A helix-borne tryptophan, in a stretch of surface rich in arginine and lysine, marks this site on an AlpA family transcriptional regulator from Micromonospora. The binder is an antibody Fv. All structures and binding effects here are inferred by computation, not observed.

Target sequence: MCKGVKPYRQFVELLGLDEIRDLLGGISKQRATIIVGRKGFPDPVVTLKMGRVWDGAAVRAWIADHRPAPADED

Starting Fv: VH: EVQLVQSGAEVKKPGESLNISCKASGYNITDDYIAWVRQLPGKGLEWMGIIYPGDSDTRYSPSFQGQVTISADKSISTAYLQWRSLKASDSAVYYCARETRINLAFDLWGRGTLVTVSS VL: QSVLTQPPSVSGAPGQRVTISCAGSSSDIGADSDVYWYQQLPGTAPKLLIYGNNKRASGVPDRFSGSKSGTSASLAITGLQAEDEADYYCQSPGLSGGPPNVFGTGTKVTVL

Folding the sequences together gives this model.
Amino acid sequence: MCKGVKPYRQFVELLGLDEIRDLLGGISKQRATIIVGRKGFPDPVVTLKMGRVWDGAAVRAWIADHRPAPADED
Amino acid sequence: EVQLVQSGAEVKKPGESLNISCKASGYNITDDYIAWVRQLPGKGLEWMGIIYPGDSDTRYSPSFQGQVTISADKSISTAYLQWRSLKASDSAVYYCARETRINLAFDLWGRGTLVTVSS
Amino acid sequence: QSVLTQPPSVSGAPGQRVTISCAGSSSDIGADSDVYWYQQLPGTAPKLLIYGNNKRASGVPDRFSGSKSGTSASLAITGLQAEDEADYYCQSPGLSGGPPNVFGTGTKVTVL
Repeated sequence: MCKGVKPYRQFVELLGLDEIRDLLGGISKQRATIIVGRKGFPDPVVTLKMGRVWDGAAVRAWIADHRPAPADED
Repeated sequence: EVQLVQSGAEVKKPGESLNISCKASGYNITDDYIAWVRQLPGKGLEWMGIIYPGDSDTRYSPSFQGQVTISADKSISTAYLQWRSLKASDSAVYYCARETRINLAFDLWGRGTLVTVSS
Repeated sequence: QSVLTQPPSVSGAPGQRVTISCAGSSSDIGADSDVYWYQQLPGTAPKLLIYGNNKRASGVPDRFSGSKSGTSASLAITGLQAEDEADYYCQSPGLSGGPPNVFGTGTKVTVL
């Protein structure tokens, strides 16, 4: 008999467009739509009928690479 | 120092061709987009189009589609605005500006290229 | 092509507050769009003042502030100074693959 295989899922942060809007500081849907379509933005990991889905780690890395260094922001 | 260096003023006649340039200095031109903006004498700013110099993907304002050609050569960090046949109505100042990918802001501008077209 | 309408001119004495409006249709300015502001000093290239409706660009004094309400945006200059005499443009970015939004018609600020 099949022994002891316990399915588990590795945690993967998945983001839709609205979650990306929140990460960018609550920006407009119009601006977020433009940003995710720009060259170098991570590709969606899947496109569903309800919308595109991105890997959260990839998006957060992209934001870190493209955010101007904060002067005097805390 | 980070700047966009534009080619010098031009005096041309109707029907002549023209290519003006915008050279990125102090940053990698493939980091961001380059837009062209026209300012007619005594008038406001008009967005003409935008290019990603990394692959030359280009988009135009509907008002300028087919009127000019926007191009780039990333090997020399330069974007171009080109006319095949100038008209007197093309007399203006032409700016290039960097548009950042995250803020979508024009945070860096060239000083402008004055183009005068007269008979 | 869309047009963002600004008053042609506003004026104020040194130290006063002036405001510049920027009006568009709901497809140009609304809950789902951002407004940017640029200053153009006489004989110079434009300079970014405000991005994302209300965020000041680096080095811009805090007497410049932006806001957005409904289909209208506003730039306020408090403590007006002689060096603020310039043309001011609002702008909204175009959508990728759609018609670009454009610069506003421009407002000349005169310091009396």

HC and LC mark the binder's heavy and light chains, each numbered sequentially; residues without a chain label belong to the target.

## Mutant 1

The starting Fv is the running best, with no reliable pose to define its contacts. What does HC L104D + LC G94W do?

Prediction: Predicted affinity falls. The pose stays uncertain, so contacts offer no explanation.

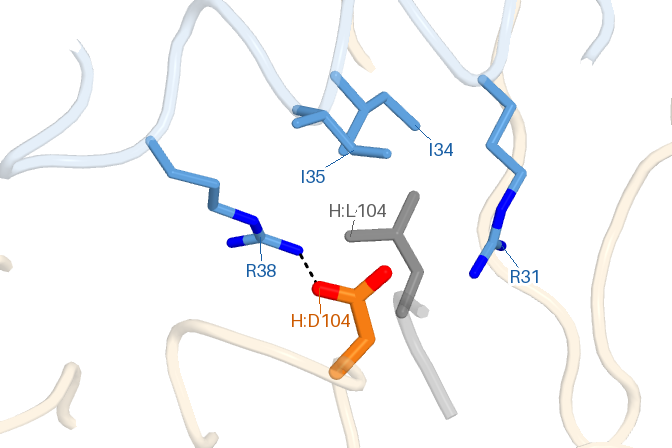
HC L104D is shown with target R31, I34, I35 and R38 (old side chain gray, new orange, target blue). In every panel, a dashed line is a polar contact in that particular model; only those that persist from model to model count as bonds in the text.

## Mutant 2

With contacts still undefined, how does HC R101Q + LC D34W fare?

Prediction: Removing these two charges lowers predicted affinity, and no dependable pose emerges.

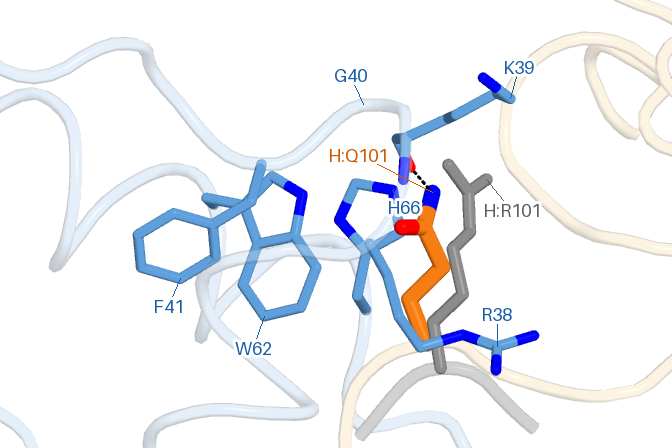
HC R101Q is shown with target R38, K39, W62 and H66.

## Mutant 3

What about LC Y36R + LC S96I, in CDR-L1 and CDR-L3 of the same starting Fv?

Prediction: Again predicted affinity falls, without a trustworthy structure to say why.

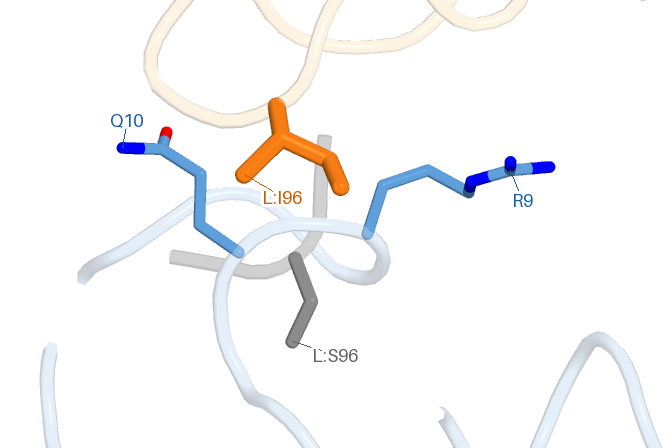
LC S96I appears with target R9 and Q10, the old binder overlaid on the new pose.

## Mutant 4

How does HC I29F + LC P93H, bringing aromatic rings into CDR-H1 and CDR-L3, compare with the start?

Prediction: Predicted affinity rises, making this the running best. A pose emerges with LC H93 against I34, while HC F29 has no lasting target contact. The new packing may help, but either mutation could also act through loop shape.

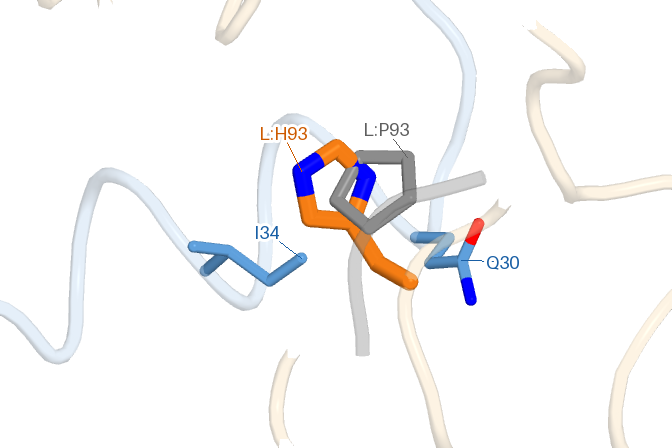
LC P93H is shown with target Q30 and I34.

## Mutant 5

Neither HC D31 in CDR-H1 nor HC T100 in CDR-H3 consistently touches the target. What follows from HC D31S + HC T100D?

Prediction: Predicted affinity rises sharply, and both mutations carry forward. HC D100 hydrogen-bonds to H66 and forms a salt bridge with R67; HC S31 remains unengaged. The pose shifts, bringing HC Y33 and HC D55 onto K39 but costing HC N103 its backbone bond to R31. An acid meeting this basic patch is the likely cause, though it is not tested alone.

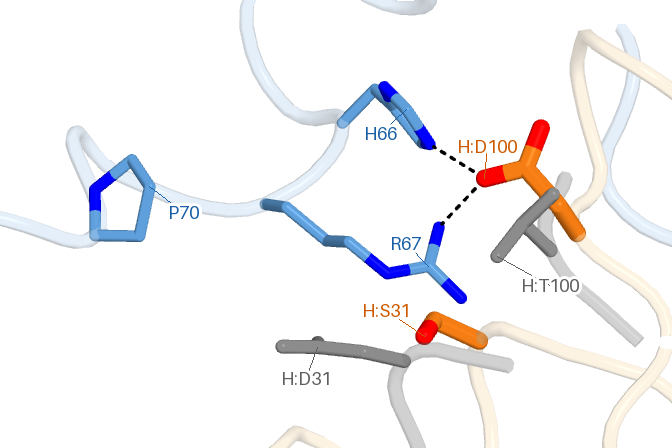
HC T100D + HC D31S is shown with target H66, R67 and P70.

## Mutant 6

HC Y52 in CDR-H2 rests against K39, while LC D34 in CDR-L1 pairs with R31 and hydrogen-bonds to S28 and, through its backbone, Q30. What does HC Y52L + LC D34Y do?

Prediction: Predicted affinity falls steeply and the pose becomes unreliable. Tyrosine cannot balance the charge of R31, which probably contributes.

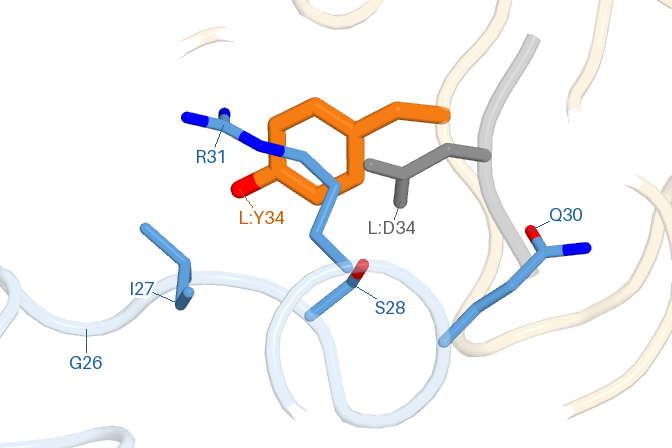
LC D34Y is shown with target S28, Q30 and R31.

## Mutant 7

HC Y33 in CDR-H1 lies against R38 and K39, hydrogen-bonding to the latter's backbone; HC D107 in CDR-H3 pairs with R67. How does HC Y33H + HC D107G fare?

Prediction: It lowers predicted affinity. HC H33 keeps only R38, and HC G107 disengages. In the shifted pose HC D100 loses its bonds to H66 and R67, and new contacts with K39, P68 and A71 apparently fail to compensate.

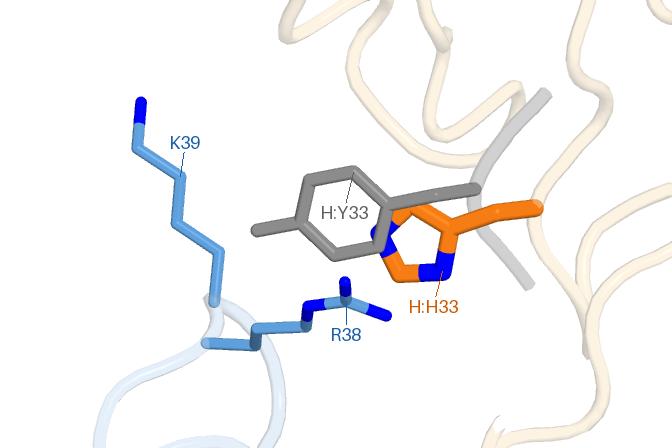
HC Y33H is shown with target R38 and K39.

## Mutant 8

In CDR-H3, HC R101 and HC I102 both press against W62 and H66. The arginine also hydrogen-bonds to the W62 backbone; the isoleucine reaches L24 and bonds through its own backbone to R31. What about HC R101T + HC I102V?

Prediction: A large fall in predicted affinity follows, with no settled pose. The shorter side chains may leave this partly hydrophobic patch underfilled.

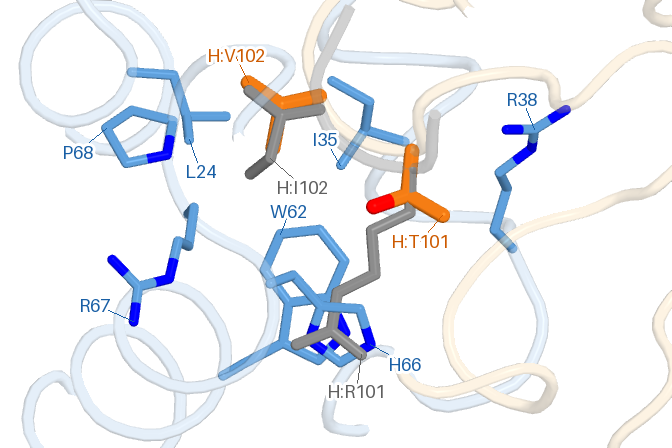
HC R101T + HC I102V is shown with target L24, I35, W62 and H66.

## Mutant 9

What if HC R101Y alone replaces that arginine beside W62 and H66?

Prediction: Predicted affinity falls sharply. HC Y101 still touches both but lacks the bond to the W62 backbone. The pose shifts, separating HC Y33 from K39 and breaking the hydrogen bond from HC D100 to H66. Packing alone seems insufficient here.

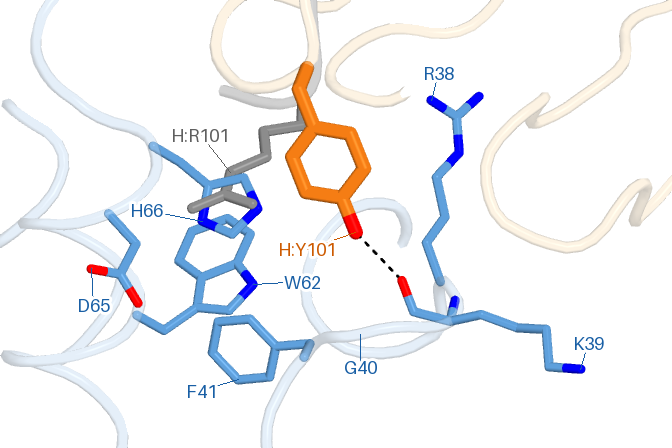
HC R101Y is shown with target K39, W62, D65 and H66.

## Mutant 10

HC Y52 leans on K39, whereas HC N103 in CDR-H3 only grazes R31. Where does HC Y52R + HC N103G lead?

Prediction: Predicted affinity falls. HC R52 hydrogen-bonds to the K39 backbone and HC G103 brushes R31 and D72, but the pose moves: HC Y33 loses K39, and HC D100 its bond to H66. Positive charge beside lysine, or a looser loop, could be responsible.

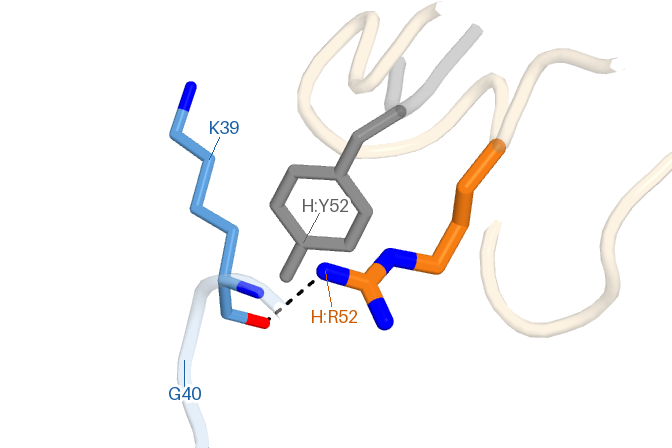
HC Y52R is shown with target K39 and G40.

## Mutant 11

HC Y33 spans R38 and K39, and HC D55 in CDR-H2 forms a salt bridge with K39. How does HC Y33Q + HC D55Q compare?

Prediction: Predicted affinity falls far below the running best. HC Q33 hydrogen-bonds to R38, HC Q55 touches K39 without pairing charges, and HC Y52 moves from K39 to R38. A looser hold on K39 plausibly explains the loss.

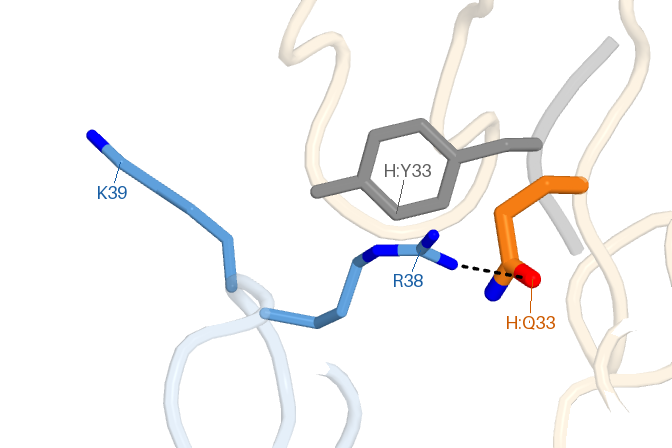
HC Y33Q is shown with target R38 and K39.

## Mutant 12

HC Y52 contacts K39, and HC E99 in CDR-H3 forms a salt bridge with R38. What does HC Y52H + HC E99Q do?

Prediction: The fall in predicted affinity is large, and the pose is uncertain. Glutamine keeps glutamate's length without its charge, suggesting the charge matters, although the histidine may share responsibility.

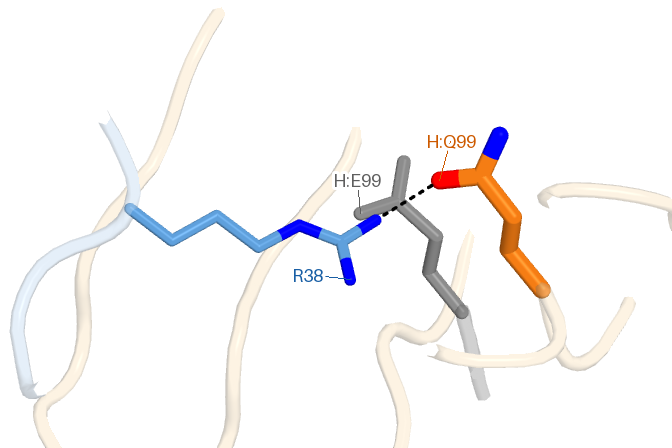
HC E99Q is shown with target R38.

## Mutant 13

HC D100 bonds to H66 and R67, while LC S33 in CDR-L1 sits against Q30. What comes of HC D100T + LC S33A?

Prediction: Predicted affinity falls steeply. HC T100 makes no stable contact, LC A33 scarcely reaches Q30, and the shifted pose pulls HC Y33 off K39. This mirrors mutant 5, strengthening the case for the aspartate without isolating it.

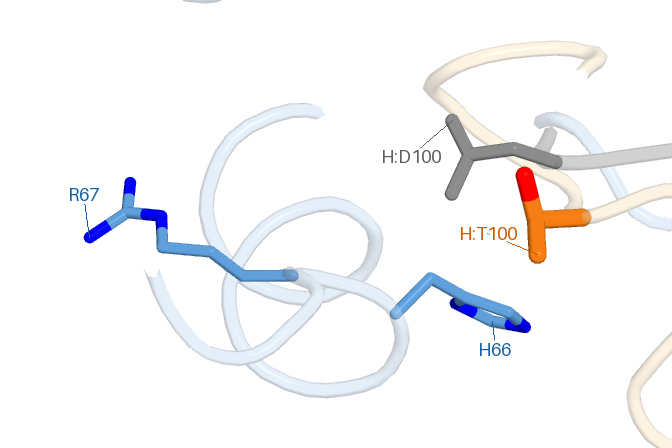
HC D100T is shown with target H66 and R67.

## Mutant 14

HC E99 pairs with R38, and HC L104 in the same loop nestles against R31, I34 and I35. How does HC E99D + HC L104W fare?

Prediction: It brings a large fall in predicted affinity and no reliable pose. Aspartate may be too short, tryptophan too bulky, or both.

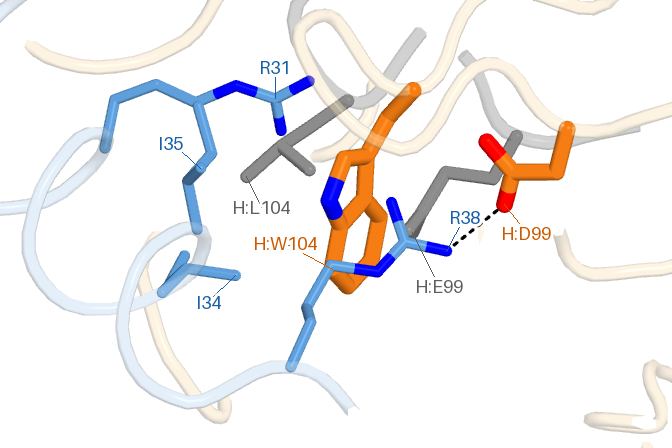
HC E99D + HC L104W is shown with target R31, I34, I35 and R38.

## Mutant 15

What if HC E99W + LC L95H replaces both the partner of R38 and a CDR-L3 leucine touching Q30?

Prediction: Predicted affinity falls heavily, leaving the pose unresolved. Losing the R38 salt bridge is a plausible cause, as with the other HC E99 mutations.

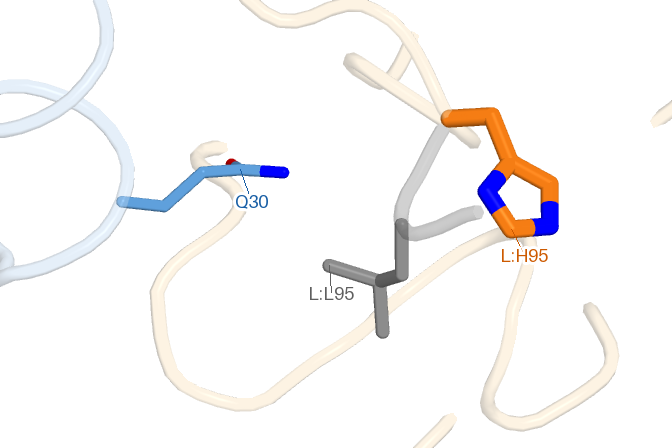
LC L95H appears with target Q30, the mutant overlaid on the earlier design's pose.

## Mutant 16

HC Y33 covers R38 and K39; HC I102 fits against L24, W62 and H66. What about HC Y33K + HC I102R?

Prediction: There is a steep fall in predicted affinity, with no clear pose. Lysine probably meets like charges, while arginine would put charge against a largely nonpolar patch.

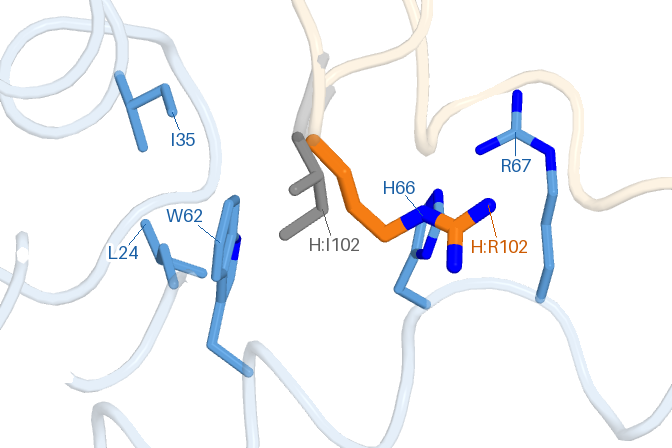
HC I102R appears with target L24, W62 and H66, the mutant overlaid on the earlier design's pose.

## Mutant 17

HC N103 makes only glancing contact with R31. What does HC N103T do alone?

Prediction: Predicted affinity rises, giving a new running best. HC T103 still only brushes R31, but the LC H93 backbone gains a hydrogen bond to Q30. Direct contacts do not explain the gain; branched threonine may steady the loop.

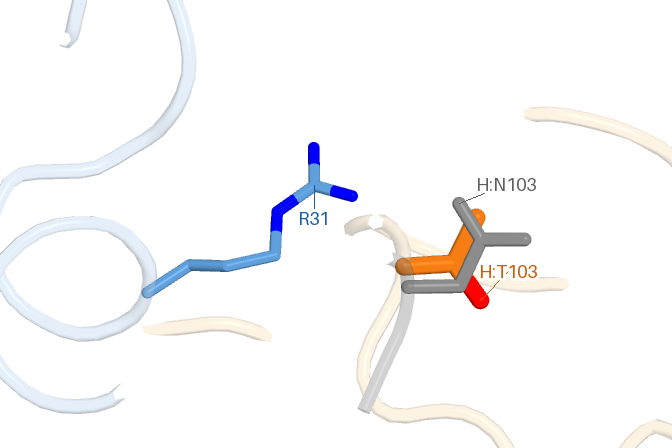
HC N103T is shown with target R31.

## What does this target want from a binder?

The overall best carries HC I29F + HC D31S + HC T100D + HC N103T + LC P93H, with a confidently modelled interface and predicted affinity far above the start.

Final Fv: VH: EVQLVQSGAEVKKPGESLNISCKASGYNFTSDYIAWVRQLPGKGLEWMGIIYPGDSDTRYSPSFQGQVTISADKSISTAYLQWRSLKASDSAVYYCAREDRITLAFDLWGRGTLVTVSS VL: QSVLTQPPSVSGAPGQRVTISCAGSSSDIGADSDVYWYQQLPGTAPKLLIYGNNKRASGVPDRFSGSKSGTSASLAITGLQAEDEADYYCQSHGLSGGPPNVFGTGTKVTVL

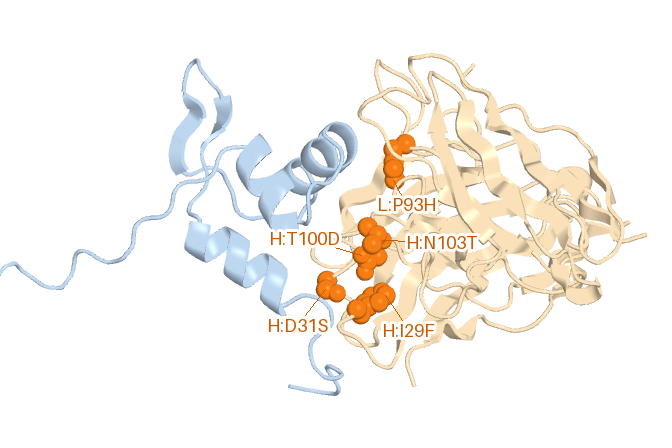
The final complex shows the target in pale blue and the binder in pale orange, with side chains changed from the start as orange spheres.

The predictions favor acids facing the target's basic residues: HC E99 at R38, HC D100 and HC D107 at R67, HC D55 at K39, and LC D34 at R31. They favor tyrosines at HC 33 and HC 52 along K39, and an arginine at HC 101 that both packs and hydrogen-bonds to the W62 backbone. Medium-sized aliphatic side chains suit HC 102, against L24 and W62, and HC 104, against I34 and I35. LC H93 adds contact with Q30 and I34, and threonine is preferred to asparagine at HC 103.

The predictions disfavor neutralizing those acids, adding positive charge near K39, and resizing or charging the aliphatic contacts. Only HC R101Y and HC N103T are tested singly, so the other preferences are inferred from paired mutations.